User: The target is elongation factor Ts from Bacteria candidate phyla, possibly just one domain of it.

Its sequence is: MAKEDVIRLREETGAGVMECKRAFEEAGGDFVKAKKIIEEKGAAKAEKREGRETSAGRIEAYIHNGRVGALLELKSETDFAAKSEPFTELTHNLVLQLAAMPALNEEEFLTQAFIRDETKTVKDLITEVIAKVGENVKLGKFYRIEL

The starting minibinder, 84 residues long, is: GSEEEERQVREFKAKAMKLIVLVADLIQRGLASEEDKEEAERNFKRLAALQRKYAGVKEFPEVKYLNAVIEELKKQFEAVKAAQ

What site does it cover?

Expert: The target offers a hydrophobic patch of Leu96, Ala99, Ala100, Met101 and Ile115, along with the more polar Tyr62, His64, Asn65 and His92 and the charged Arg67, Arg116 and Glu146. The binder's first helix makes most of the contacts, supported by the other two. All structures and binding effects here are computed, not measured.

User: With the starting design as the reference, what does Lys18Glu do?

Expert: Predicted binding is much weaker. In the reference, Lys18 on the binder's first helix lies against target Met101 and Ile115, whereas the mutant cannot be placed reliably. Glutamate offers less hydrocarbon for packing, and its charge may be repelled by nearby target Glu118.

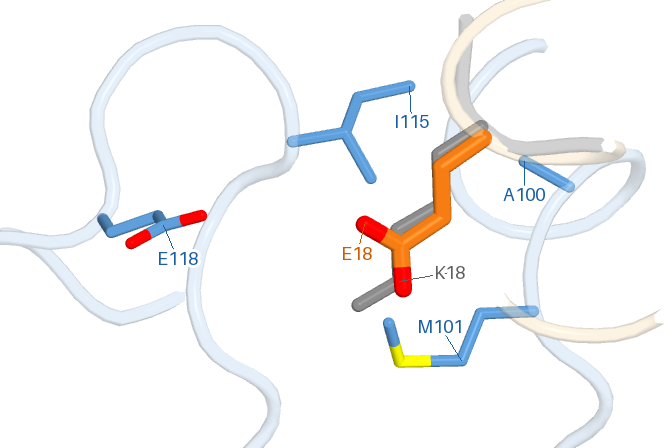
Lys18Glu, with the old side chain gray, the new one orange, and target Ala100, Met101, Ile115 and Glu118 blue. Throughout, dashed lines are the polar contacts of just the one model drawn; some don't hold up in repeat predictions, and the text doesn't count them.

User: What about Ile20Leu/Leu22Ile?

Expert: This mutant comes out ahead in the prediction and becomes the reference. On the first helix, position 20 still grazes target His64, and position 22 still rests on target Ile115 and Arg116. Binder Val21, between them, gains contact with His64. The reshaped side chains may seat the helix better, though neither can be credited alone.

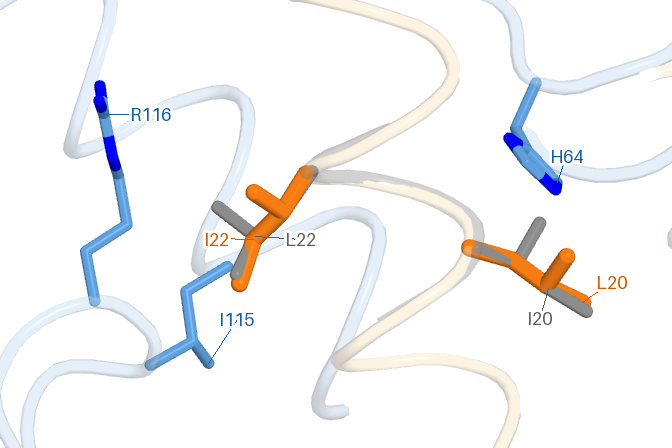
Ile20Leu/Leu22Ile with target His64, Ile115 and Arg116.

User: How does Leu20Phe/Glu39Arg fare?

Expert: It is predicted to be very damaging, and no dependable complex emerges. Glu39, on the binder's second helix, forms a salt bridge with target Arg116, so arginine there would bring two positive charges together. Phenylalanine might also crowd target His64, which Leu20 only brushes.

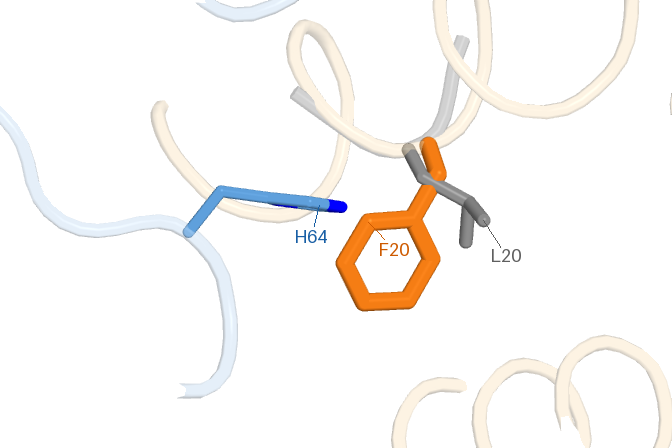
Leu20Phe beside target His64.

User: And Glu59Asp?

Expert: It is predicted to be tolerated, with no gain, so the reference stands. This binder loop position has no lasting contact with the target, whichever acid occupies it.

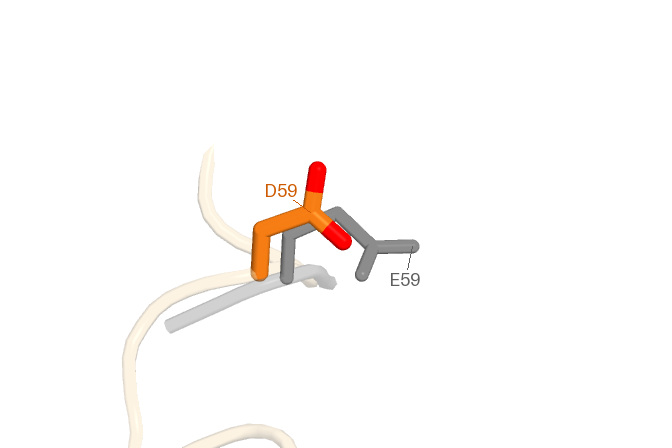
Glu59Asp, with no target residue near enough to draw.

User: What happens with Val21Ala/Glu39Gln?

Expert: The mutant falls far behind in the prediction and has no reliable bound position. Binder Val21 nestles against target His64, Leu96 and Ala100, and alanine probably leaves that space underfilled. Glutamine also removes the charge that pairs with target Arg116, so the two effects are not separated here.

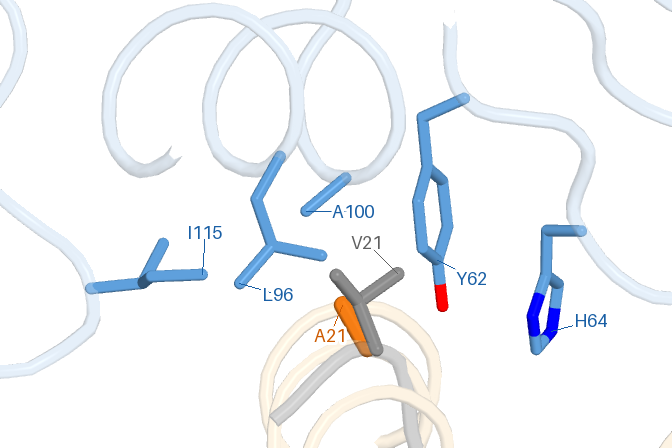
Val21Ala among target Tyr62, His64, Leu96, Ala100 and Ile115.

User: What does Ala24Val/Asp25Glu do?

Expert: Predicted binding is far weaker, leaving the complex uncertain. On the binder's first helix, Ala24 skims target Tyr62 and His64, while Asp25 hydrogen-bonds to target His92 and lies against it and Leu96. Both replacements are larger, so crowding or a displaced hydrogen bond could be responsible.

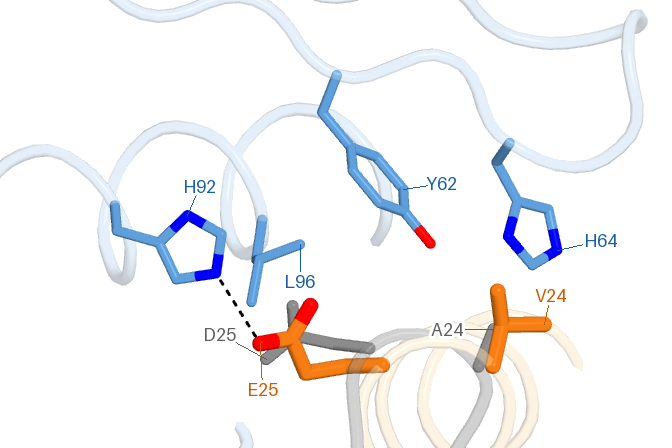
Ala24Val/Asp25Glu with target Tyr62, His64, His92 and Leu96.

User: How about Phe77Tyr?

Expert: It comes out level in the prediction and is not kept. Neither ring at this third-helix position engages the target steadily. A salt bridge appears elsewhere, between binder Glu62 and target Arg67, without evident benefit.

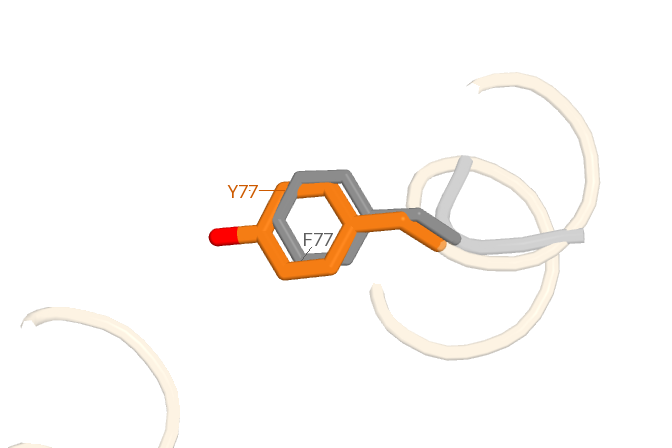
Phe77Tyr, with no target residue within drawing distance.

User: And Ala24Asp/Lys45Glu?

Expert: The pair is predicted to be advantageous and is carried into the new reference. Where alanine only brushes target Tyr62 and His64, Asp24 hydrogen-bonds to Tyr62, whose hydroxyl is a natural partner for a carboxylate. Binder Val21 also trades contact with His64 for Tyr62. Position 45, on the binder's second helix, has no steady target partner before or after.

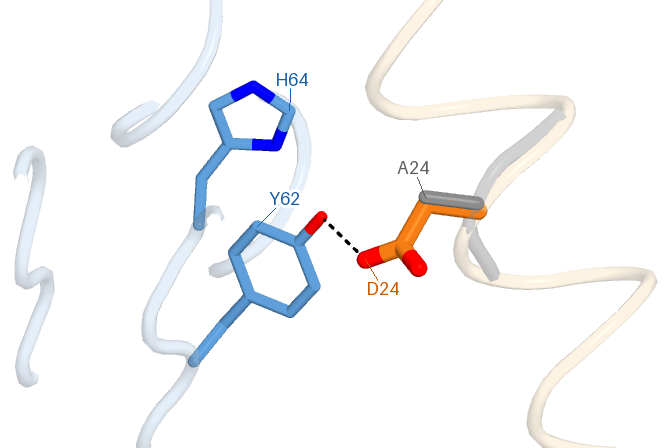
Ala24Asp beside target Tyr62 and His64.

User: What does Asp24Ala do on its own?

Expert: Predicted binding is much weaker, so Asp24 stays. The hydrogen bond to target Tyr62 disappears, as does binder Val21's contact with that ring, and new packing of binder Val69 against target Asn65 does not compensate. Because binder Glu45 remains, this mutant isolates the aspartate's contribution.

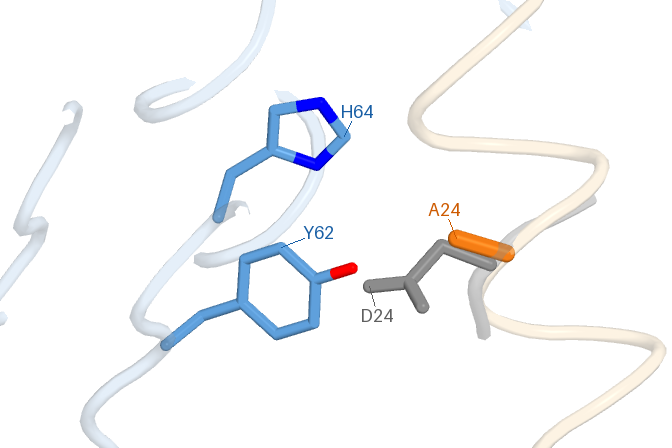
Asp24Ala with target Tyr62 and His64.

User: What about Lys18His?

Expert: It comes out far behind in the prediction. Histidine retains lysine's contacts with target Met101 and Ile115 and adds Ala100, so the contacts do not explain the loss. Lysine's flexibility, or its positive charge near target Glu118, may matter, which would also fit the glutamate result.

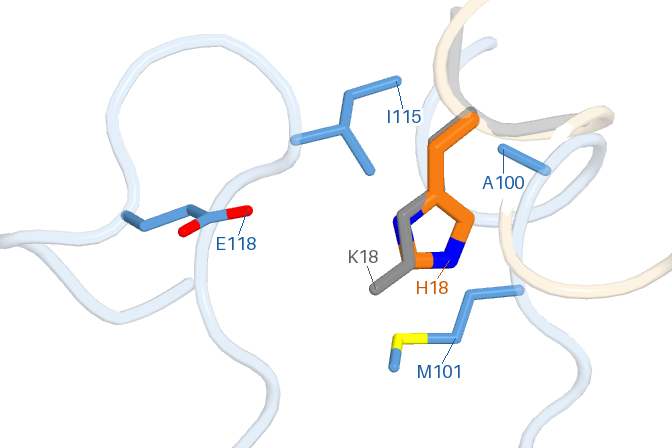
Lys18His near target Ala100, Met101, Ile115 and Glu118.

User: How does Ile22Val/Glu39Asp compare?

Expert: It is predicted to be damaging. Valine still meets target Ile115 and Arg116, and aspartate preserves the salt bridge to Arg116. Each side chain is one carbon smaller and may reach the same partners less comfortably, but either could account for the decline.

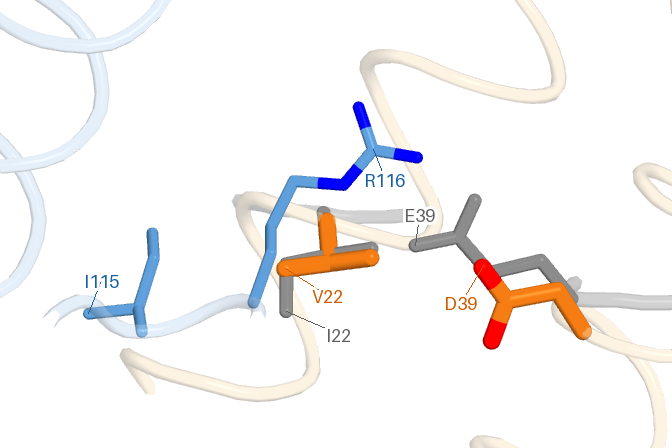
Ile22Val/Glu39Asp with target Ile115 and Arg116.

User: And Met17Phe?

Expert: Predicted binding is essentially unchanged, so the reference keeps methionine. Met17, on the first helix, lies against target His64, and phenylalanine extends that contact to target Val68 and Ala100. Binder Tyr65 also gains a hydrogen bond to His64. Added contacts need not improve a design.

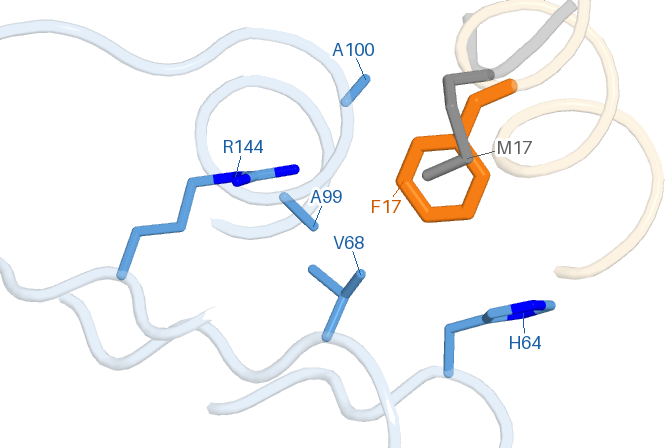
Met17Phe among target His64, Val68, Ala99, Ala100 and Arg144.

User: What does Val69Tyr do?

Expert: It is predicted to be tolerated but no better, and is not adopted. Val69, on the binder's third helix, hardly reaches target His64 and Asn65. Tyrosine packs against both and hydrogen-bonds to His64. Binder Val21 and Asp24 also meet His64, and Val21 reaches target Ala99. These gains leave the flat outcome unexplained.

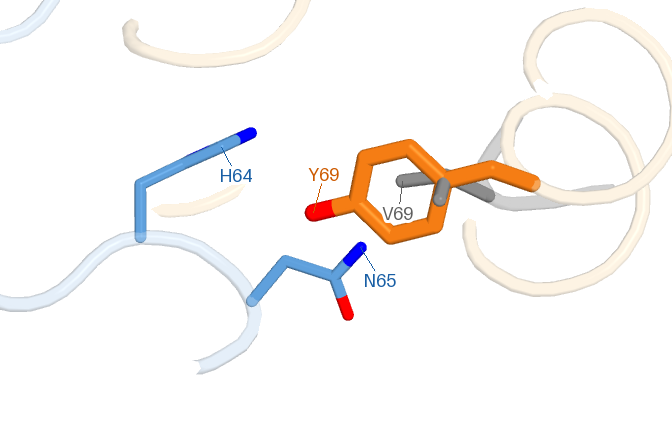
Val69Tyr beside target His64 and Asn65.

User: How about Lys18Tyr/Tyr65Asp?

Expert: This mutant is predicted to be severely damaging. Binder Tyr18 still touches target Met101 and Ile115, and binder Met17 gains target Ala100. On the third helix, however, Asp65 loses tyrosine's hydrogen bond to target Asn65 and its packing against target Arg67. Either mutation could hurt, though the other replacements of Lys18 make its loss a likely contributor.

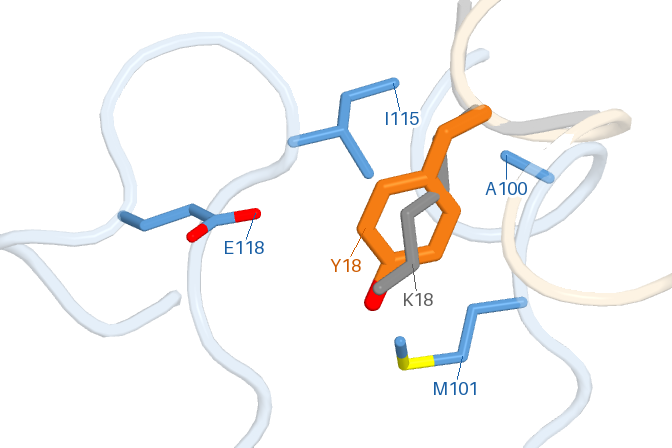
Lys18Tyr near target Ala100, Met101, Ile115 and Glu118.

User: What about Val69Glu?

Expert: Predicted binding is stronger, making this the reference. Glutamate turns valine's faint touch into packing against target His64 and Asn65, with a hydrogen bond to His64, and binder Val21 and Asp24 also settle against that histidine. Tyrosine makes these contacts too, so the advantage may lie in glutamate's charge or slimmer shape.

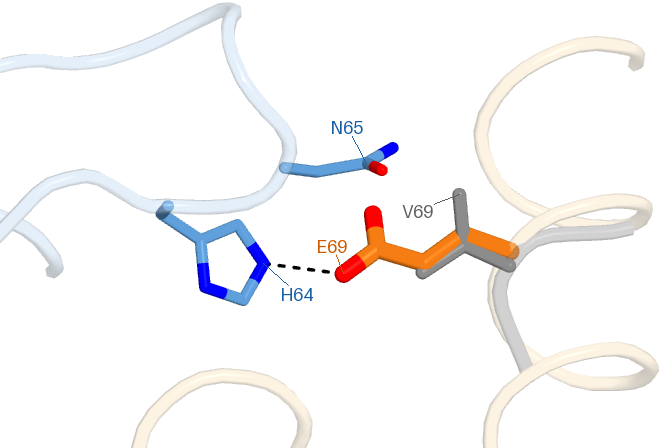
Val69Glu with target His64 and Asn65.

User: And Glu39Met/Tyr65Ala?

Expert: It comes out about even in the prediction, and the reference is unchanged. Methionine gives up the salt bridge and only grazes target Arg116, while alanine loses contact with target Arg67. Binder Glu69 gains a hydrogen bond to target Asn65, which may compensate. Neither original side chain seems essential here, suggesting that their loss alone may not explain the earlier paired setbacks.

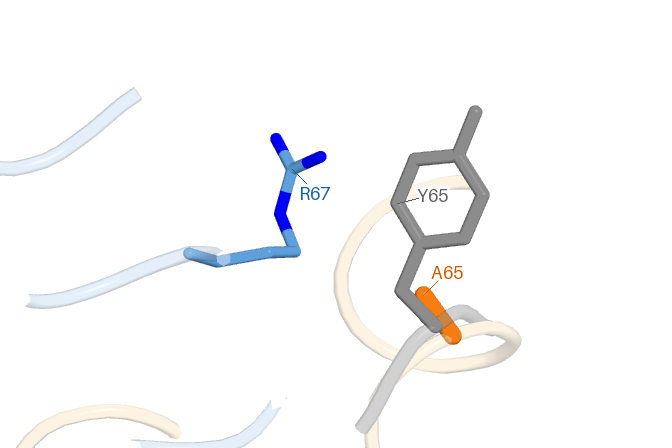
Tyr65Ala beside target Arg67.

User: Which design is best overall?

Expert: The one carrying Ile20Leu/Leu22Ile/Ala24Asp/Lys45Glu/Val69Glu. Its predicted binding is much stronger than the starting design's, and its interface is modelled with confidence.

Its sequence is: GSEEEERQVREFKAKAMKLLVIVDDLIQRGLASEEDKEEAERNFERLAALQRKYAGVKEFPEVKYLNAEIEELKKQFEAVKAAQ

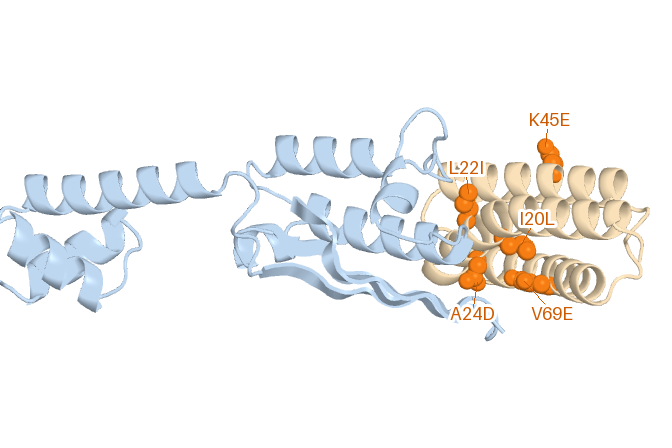
The whole final complex, with the target pale blue, the binder pale orange and side chains that differ from the start as orange spheres.

User: What does this target want from a binder?

Expert: The predictions favor a first helix with branched hydrophobic residues at its center: Val21 against target Leu96, Ala99 and Ala100, and Ile22 against target Ile115 and Arg116. They also favor lysine at binder position 18, lying across target Met101 and Ile115.

Around this core, they favor acidic hydrogen-bond partners: binder Asp24 for target Tyr62, binder Glu69 for target His64 and, with less direct evidence, binder Asp25 for target His92. Binder position 17 accepts methionine or phenylalanine, and the binder's Glu39 and Tyr65 appear replaceable, at least together and with Glu69 present.

The clearest things to avoid are acidic or aromatic replacements for binder Lys18 and a return to alanine at 24. Paired mutations also caution against shrinking binder positions 21 or 22, enlarging 20 or 25, putting valine at 24, or placing arginine at 39, opposite target Arg116.